The starting design is a 72-residue helical minibinder set against an invasion associated locus B family protein from Pantoea. Every structure and binding outcome here is a computational prediction, and none comes from an assay.

Target sequence: MAQSLTDSNEKTALKSSVQSDKKNQISNESFWVESCSGDNAKRRCNLTLELKMKDTGQQVLLAGLTPDSKGRITGDFTLPFGLDVSKGISVTIDSPSATVALPFKTCLPQGCIVPVRLDEMFVKKMQRSKAMKLKATLSDGHPVVIDIPLQGFSEKLRHLPELNKGA

Starting design: SPALQAFLKAMEKHMEEHLRANPAILEHMDAEAGGEEDRRRQFRQFERQFAAQYILLFRLGGGDPEVLRERQ

Predicted structure:
Amino acid sequence: MAQSLTDSNEKTALKSSVQSDKKNQISNESFWVESCSGDNAKRRCNLTLELKMKDTGQQVLLAGLTPDSKGRITGDFTLPFGLDVSKGISVTIDSPSATVALPFKTCLPQGCIVPVRLDEMFVKKMQRSKAMKLKATLSDGHPVVIDIPLQGFSEKLRHLPELNKGA
Amino acid sequence: SPALQAFLKAMEKHMEEHLRANPAILEHMDAEAGGEEDRRRQFRQFERQFAAQYILLFRLGGGDPEVLRERQ
């Protein structure tokens, strides 16, 4: 995990303090990060998002999403322990309202994994929205909602094909 | 306090249910452990992580205001 390498020794956490000081540039900044591995012909790039608690830095959500040529998205969400995994999760976008139910696949030592598969219609709604809601159920039955920011998501998504061509 | 004890008991029950439903967790620890002491250490680390994540979700489910931070 890139998170464990940087948090244990260095300061990718230091970079979290490097956010823009200029308010006008904040509106263009995206929480989604382009992440690439490999080189040349084997270069593979996707979009990642990590949401953490402000006070503790604990990871609340890790998302890794990969678009295909037909505008669909696959990937994974990693969620903390303590959810009723038998209930799955849902992701909802506002007007017009759309919801996708996603089941858990498995739980590993780092958390519980939800495979993501989103069709072109839903992805287009993500590209036009400022946020979507991930809804889950706590083990005691109470709901929990995680707001997933989508500011700048569309720009980053459209840029991925260019990054993959950099071979 | 009785409320704290009830919370901890529920958390332990949930952890036991998770381990039973996801045998890969313990199998992964057994495969990676370099011995019995290492296995115990890894399990204690998992217990701490599970407790921290369980508490985290309880805070989010309890209506805690926006506490998420931007990555970077």
């Amino acid at each position: 995990m890139a998170q464990s390498l940087t948090d244990s020794n260095e300061k990718t956490a230091l970079k979290s303090s490097v956010q823009s000081d200029k308010k006008n540039q904040i509106s263009n900044e995206s929480f989604w990060v382009e992440s690439c591995s490999g080189d040349n012909a084997k270069r593979r790039c996707n979009l990642t998002l990590e949401l953490k608690m402000k006070d503790t830095g604990q990871q609340v959500l890790l998302a890794g999403l990969t678009p295909d040529s037909k505008g669909r998205i696959t990937g994974d969400f990693t969620l903390p322990f303590g959810l009723d995994v038998s209930k799955g999760i849902s992701v909802t976008i506002d007007s017009p309202s759309a919801t996708v139910a996603l089941p858990f696949k498995t739980c590993l030592p780092q958390g519980c994994i939800v495979p993501v598969r989103l069709d072109e219609m839903f992805v287009k709604k993500m590209q036009r929205s400022k946020a979507m809601k991930l809804k889950a159920t706590l083990s005691d039955g109470h709901p929990v909602v995680i707001d997933i920011p989508l500011q700048g998501f569309s720009e980053k998504l459209r840029h991925l094909p260019e990054l993959n061509k950099g071979a | 306090s009785p409320a704290l004890q009830a919370f901890l008991k529920a958390m332990e029950k949930h952890m036991e249910e998770h381990l039973r439903a996801n045998p890969a967790i313990l199998e992964h620890m057994d495969a990676e452990a370099g011995g019995e002491e290492d296995r115990r250490r890894q399990f204690r680390q998992f217990e701490r992580q599970f407790a921290a994540q369980y508490i985290l979700l309880f805070r989010l489910g309890g209506g805690d205001p926006e506490v998420l931070r931007e990555r970077q």

The binder sits mainly on its third helix. Its Phe46, Gln49, Phe50 and Gln53 gather around target Phe81, its Leu56, Leu57 and Leu60 cover a largely nonpolar surface, and its Arg59 pairs with target Asp55. The second helix lies against target Cys107, Leu108 and Pro109. Each step mutates the working design, the best variant so far.

## Step 1: Gln49→Met

Q: Binder Gln49 rests on target Phe81 and hydrogen-bonds to the backbone of target Pro109. After Gln49→Met, is binding predicted to be more or less avid?

A: Apparently neither, so Gln49 stays. Methionine lies against target Pro109 and Gln110, and that packing may offset the lost hydrogen bond.

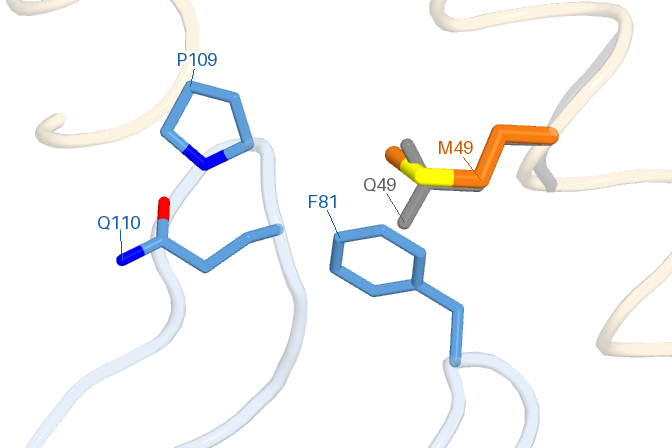
Gln49→Met, with the old side chain gray, the new one orange, and target Phe81, Pro109 and Gln110 blue. In every panel, a dashed line is a polar contact in that particular model; the discussion ignores those that don't recur across predictions.

## Step 2: Arg59→Lys

Q: Binder Arg59 forms a salt bridge with target Asp55. Would Arg59→Lys be expected to mature affinity?

A: No, predicted affinity stays flat, and arginine remains. In a shifted pose, lysine keeps the bridge while its backbone hydrogen-bonds to target Gln25. Either positive residue seems to serve.

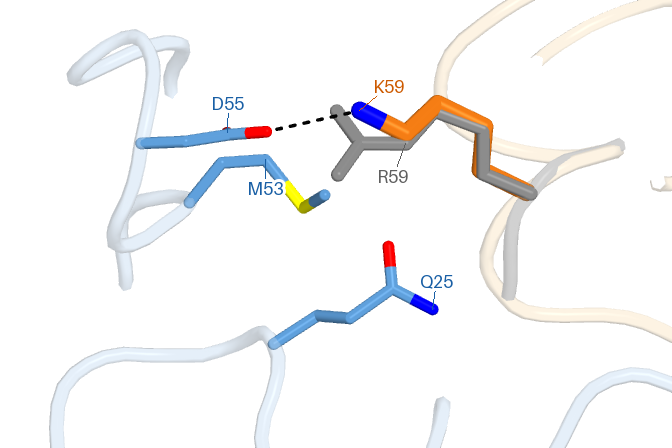
Arg59→Lys beside target Gln25, Met53 and Asp55.

## Step 3: Arg59→Ala

Q: Would you expect Arg59→Ala, at the same partner of target Asp55, to loosen the binder's hold?

A: Yes, the modelled hold loosens, and the mutation is dropped. No reliable pose emerges, but alanine cannot form a salt bridge, which suggests that the charge shared by arginine and lysine matters.

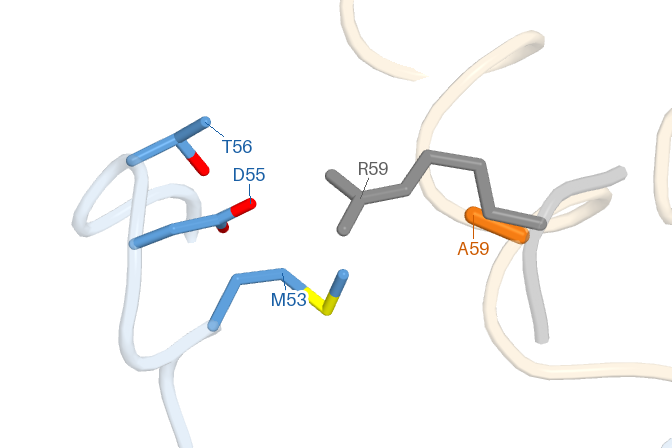
Arg59→Ala overlaid on the earlier pose, near target Met53, Asp55 and Thr56.

## Step 4: Leu56→Tyr

Q: Binder Leu56 nestles against target Met53, Val60 and Pro80. Does Leu56→Tyr make the modelled association less stable?

A: Yes, computed stability falls, so leucine stays. The variant cannot be placed with confidence. Tyrosine's rigid, polar-tipped ring may be too large for this nonpolar spot.

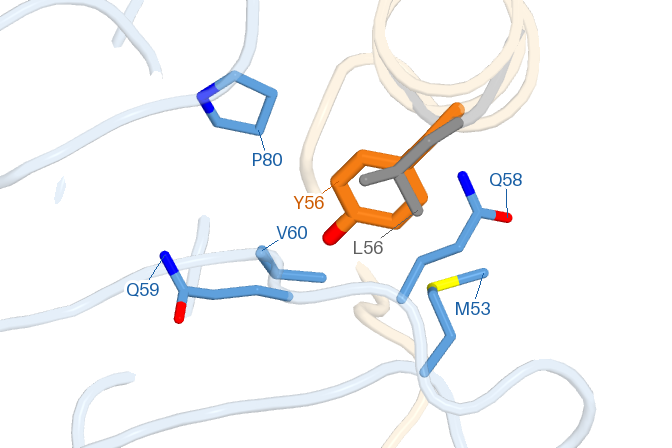
Leu56→Tyr overlaid on the earlier pose, near target Met53, Val60 and Pro80.

## Step 5: Phe58→Tyr

Q: Binder Phe58 only grazes target Leu138. Is Phe58→Tyr neutral for predicted binding?

A: Yes, neutral, and it is not kept. The pose shifts and the backbone of binder Arg59 bonds to target Gln25, but the ring remains peripheral, probably leaving its hydroxyl little to do.

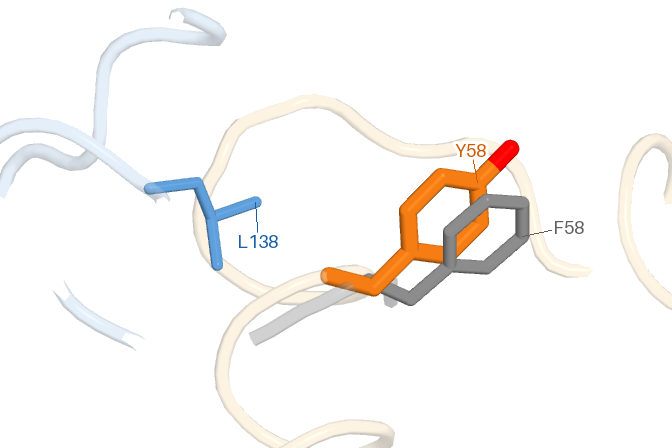
Phe58→Tyr beside target Leu138.

## Step 6: Phe50→Val/Gln53→Met

Q: Binder Phe50 and Gln53 both contact target Phe81, and Gln53 also bonds to its backbone and touches target Pro80. True or false: Phe50→Val/Gln53→Met weakens predicted binding.

A: False; it barely shifts, and the working design stands. Valine hardly reaches target Phe81, while methionine covers Phe81 and Gly82. As the pose moves, binder His18 gains a hydrogen bond to target Gly82, while binder Gln49 and Ala52 lose their bonds. Gains and losses may cancel.

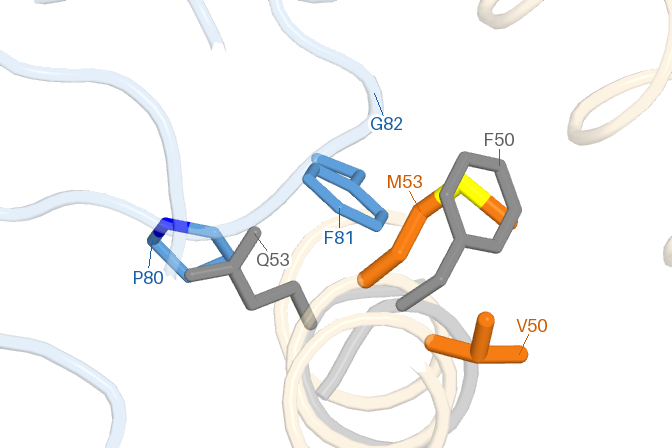
Phe50→Val/Gln53→Met beside target Pro80, Phe81 and Gly82.

## Step 7: Gln49→Asn

Q: Binder Gln49 still touches target Phe81 and bonds to the Pro109 backbone. After Gln49→Asn, is modelled binding more or less avid?

A: Far more avid, the prediction says, and this becomes the working design. Asparagine keeps the hydrogen bond, and the pose shifts so that binder Ile25 meets target Phe81 and Pro109, and binder Met29 meets Pro109. Making the same bond with a shorter side chain plausibly draws the second helix in.

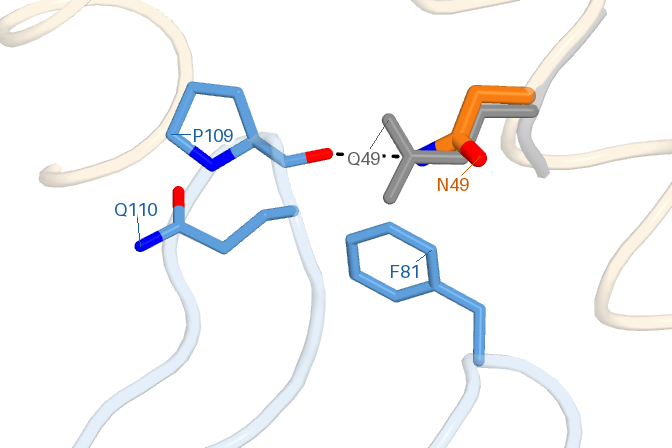
Gln49→Asn beside target Phe81, Pro109 and Gln110.

## Step 8: Met29→Tyr

Q: Binder Met29 now leans on target Pro109. Would Met29→Tyr be expected to mature affinity?

A: No, it sharply erodes predicted affinity and is discarded. There is no dependable pose to inspect, though a bulky ring may not fit where flexible methionine does.

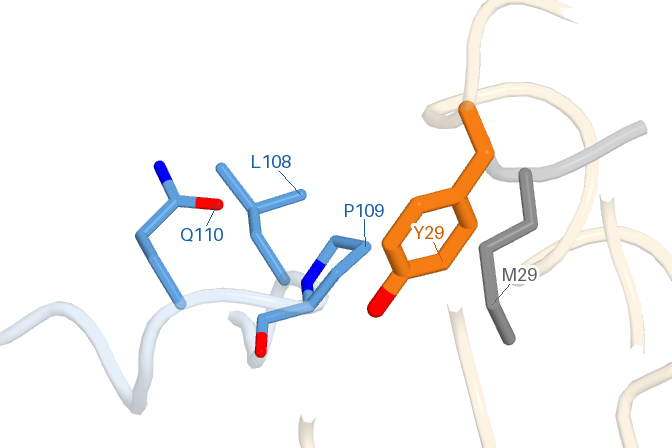
Met29→Tyr overlaid on the earlier pose, near target Leu108, Pro109 and Gln110.

## Step 9: Met15→Lys

Q: Binder Met15, in the first helix, has no consistent target contact. Would you expect Met15→Lys to loosen the hold?

A: No, the predicted hold tightens, and Lys15 is carried forward. The pose shifts, but lysine finds no lasting partner either, so the contacts do not explain the gain.

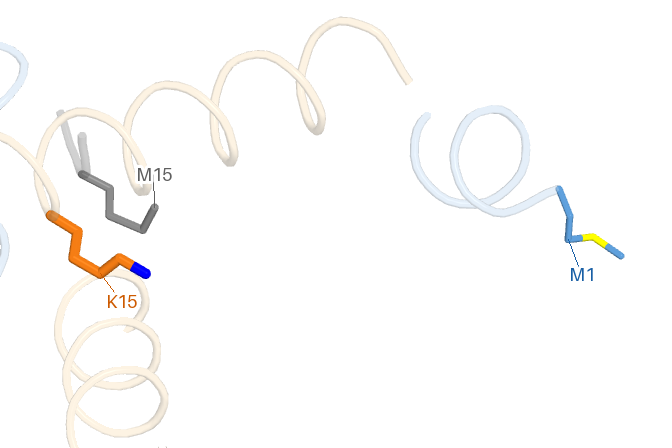
Met15→Lys, shown with target Met1.

## Step 10: Ala24→His/Asn49→Phe

Q: Binder Ala24 skims target Thr106, Cys107 and Leu108, and binder Asn49 bonds to the target Pro109 backbone. Does Ala24→His/Asn49→Phe make the computed association less stable?

A: Yes, it is predicted to be less stable, and neither mutation is kept. Histidine makes only glancing contact. Phenylalanine meets target Phe81 and Gln110 without the hydrogen bond, and binder Ile25 comes away from target Phe81, Cys107 and Leu108. The second helix seems displaced, though either mutation could be responsible.

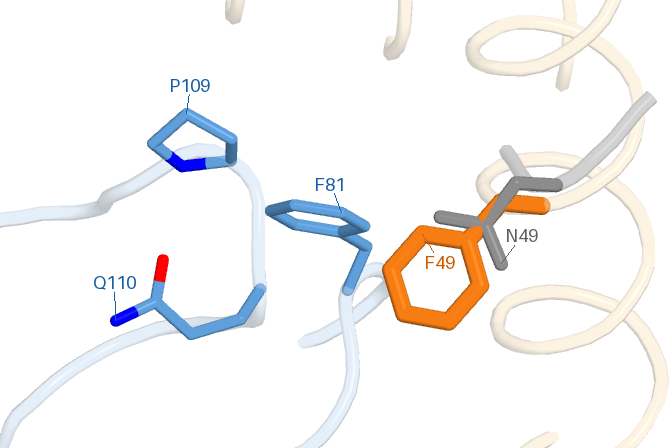
Asn49→Phe beside target Phe81, Pro109 and Gln110.

## Step 11: Met29→Ile/Arg71→Leu

Q: Binder Met29 now just brushes target Pro109, while binder Arg71, in the fourth helix, rests on target His142. Is Met29→Ile/Arg71→Leu neutral for predicted binding?

A: No, it is computed to be beneficial, and both mutations join the working design. Isoleucine settles against target Pro109, and Leu71 has no regular contact. Firmer nonpolar packing on the proline may help, but the two effects cannot be separated.

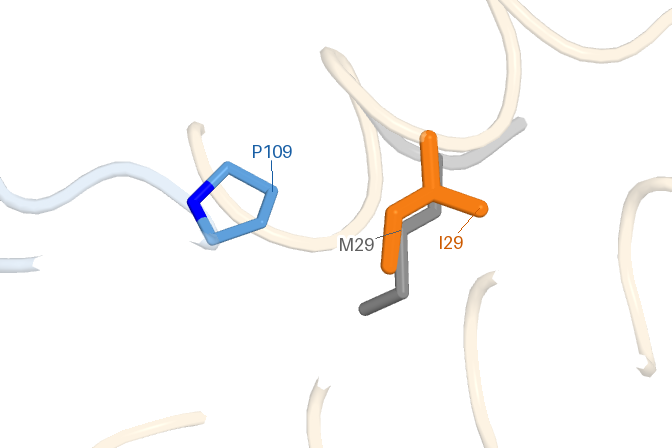
Met29→Ile beside target Pro109.

## Step 12: Ala24→Ser

Q: Binder Ala24 lightly touches target Thr106, Cys107 and Leu108. True or false: Ala24→Ser gives a weaker predicted binder.

A: False; modelled binding hardly moves, and alanine stays. Serine hydrogen-bonds to target Thr106 and the Cys107 backbone, but at the interface's edge these bonds may merely replace ones to water.

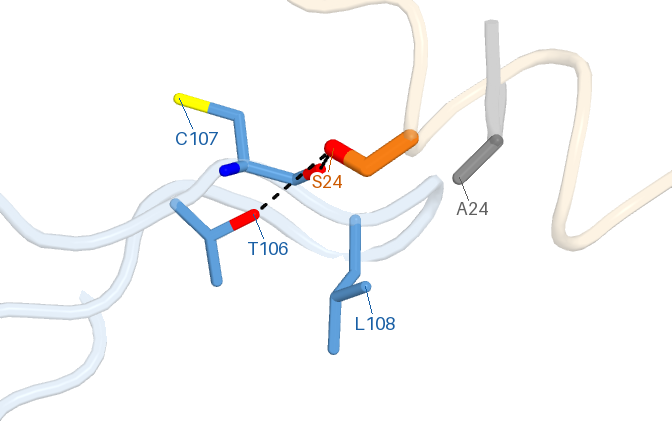
Ala24→Ser beside target Thr106, Cys107 and Leu108.

## Step 13: Leu60→Gln

Q: Binder Leu60 sits among target Gln25, Ile26, Met53 and Val60. After Leu60→Gln, is predicted binding more or less avid?

A: Much less avid in the model, so leucine remains. Glutamine only skirts target Met53 and Val144, the pose shifts, and binder Arg59 loses its salt bridge. A polar amide probably suits this greasy patch poorly.

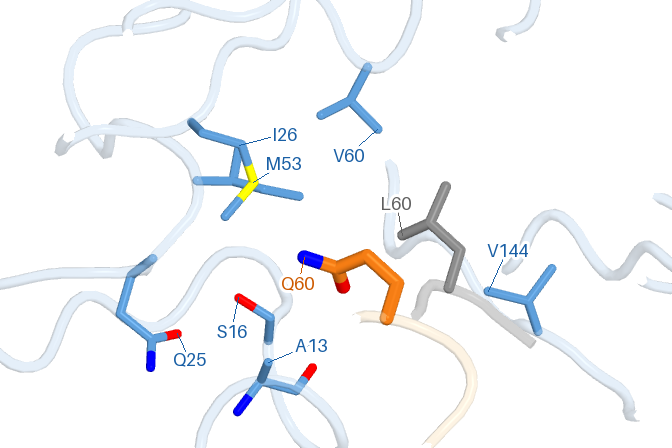
Leu60→Gln with target Gln25, Ile26, Met53, Val60 and Val144.

## Step 14: Ile25→Trp

Q: Binder Ile25 fits against target Phe81, Cys107, Leu108 and Pro109. Would Ile25→Trp be expected to mature affinity?

A: No, predicted affinity drops steeply, and isoleucine stays. Tryptophan loses target Cys107 but keeps the other three contacts, while binder His14 reaches target Gly82. These modest changes hardly explain the loss; the large ring may simply fit badly.

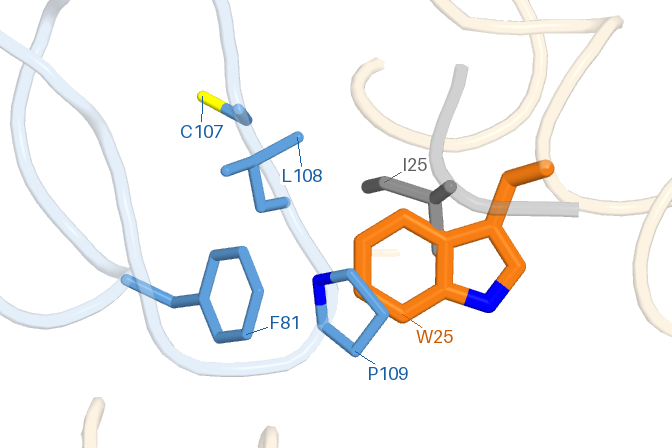
Ile25→Trp beside target Phe81, Cys107, Leu108 and Pro109.

## Step 15: His18→Val

Q: Binder His18, in the first helix, contacts target Phe81 and Cys107. Would you expect His18→Val to loosen the hold?

A: No, the modelled hold tightens, and Val18 is adopted. Valine keeps the Phe81 contact. Binder His14 now meets target Gly82 and bonds to the Leu83 backbone, although binder Ile29 leaves target Pro109. The smaller side chain may let the first helix sit closer.

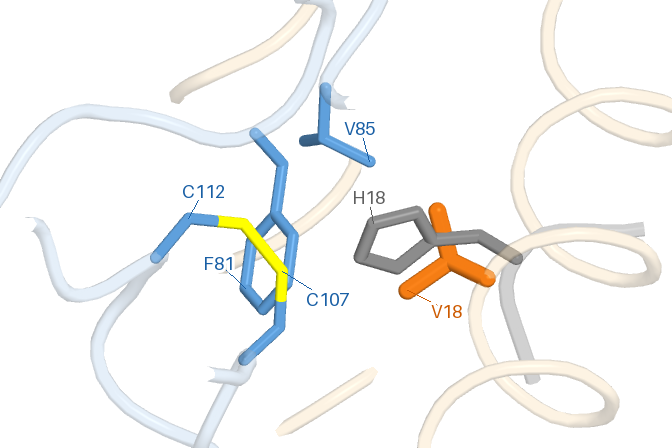
His18→Val with target Phe81, Val85, Cys107 and Cys112.

## Step 16: Gln53→Ile

Q: Binder Gln53 lies on target Pro80 and Phe81 and bonds to the backbones of Phe81 and Gln110. Does Gln53→Ile make the predicted association less stable?

A: Yes, far less stable in the model, so glutamine stays. No trustworthy pose results. Lost hydrogen bonds may contribute, but methionine is tolerated in the paired mutation of step 6, so isoleucine's shorter, branched shape may also be at fault.

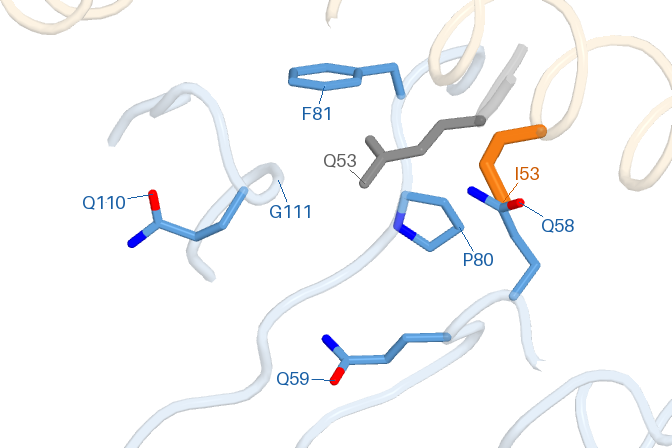
Gln53→Ile overlaid on the earlier pose, near target Pro80, Phe81 and Gln110.

## Step 17: Leu60→Met

Q: Binder Leu60 still contacts target Gln25, Ile26, Met53 and Val60. Is Leu60→Met neutral for computed binding?

A: Yes, it is predicted to be neutral, and leucine is retained. Methionine lies against target Val60 and Val144. Given the glutamine result, nonpolar character seems to matter more here than exact shape.

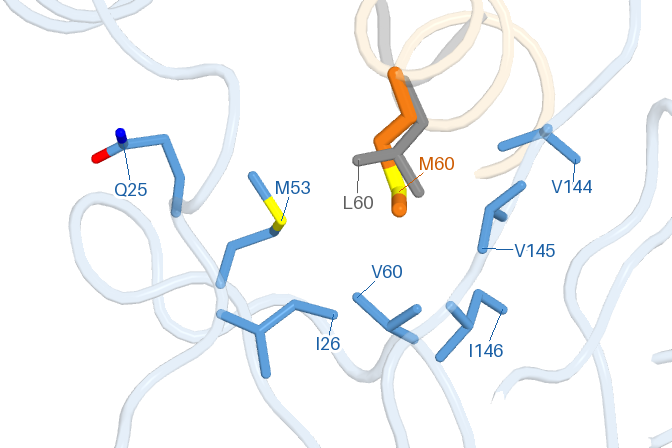
Leu60→Met with target Gln25, Ile26, Met53, Val60 and Val144.

## What this target wants

The best design overall is the one from step 15. It carries Met15→Lys/His18→Val/Met29→Ile/Gln49→Asn/Arg71→Leu, has a confidently modelled interface, and is predicted to bind far better than the start.

Final design: SPALQAFLKAMEKHKEEVLRANPAILEHIDAEAGGEEDRRRQFRQFERNFAAQYILLFRLGGGDPEVLRELQ

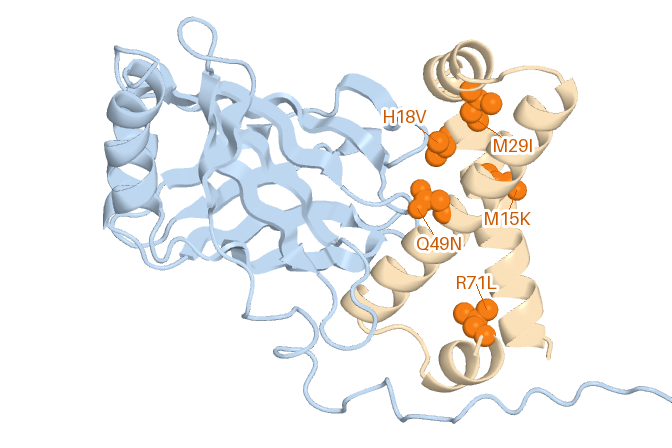
The final complex, with the target pale blue, the binder pale orange, and side chains that differ from the start as orange spheres.

The predictions favor a binder that surrounds target Phe81 and Pro109 with close nonpolar packing and hydrogen bonds to the nearby backbone. On the binder, that means compact nonpolar residues at 18, 25 and 29, a short amide at 49 and a long unbranched side chain at 53, where glutamine supplies two bonds. Farther along the third helix, they favor leucine at 56 and leucine or methionine at 60 for the patch around target Val60, with a positive charge at 59 facing target Asp55. Lysine at binder position 15 also helps, for no evident structural reason.

They argue against large aromatic rings at binder positions 25, 29 and 56, alanine at 59, isoleucine at 53 and a polar amide at 60. Extra hydroxyls at the rim, at 24 or 58, bring no predicted gain.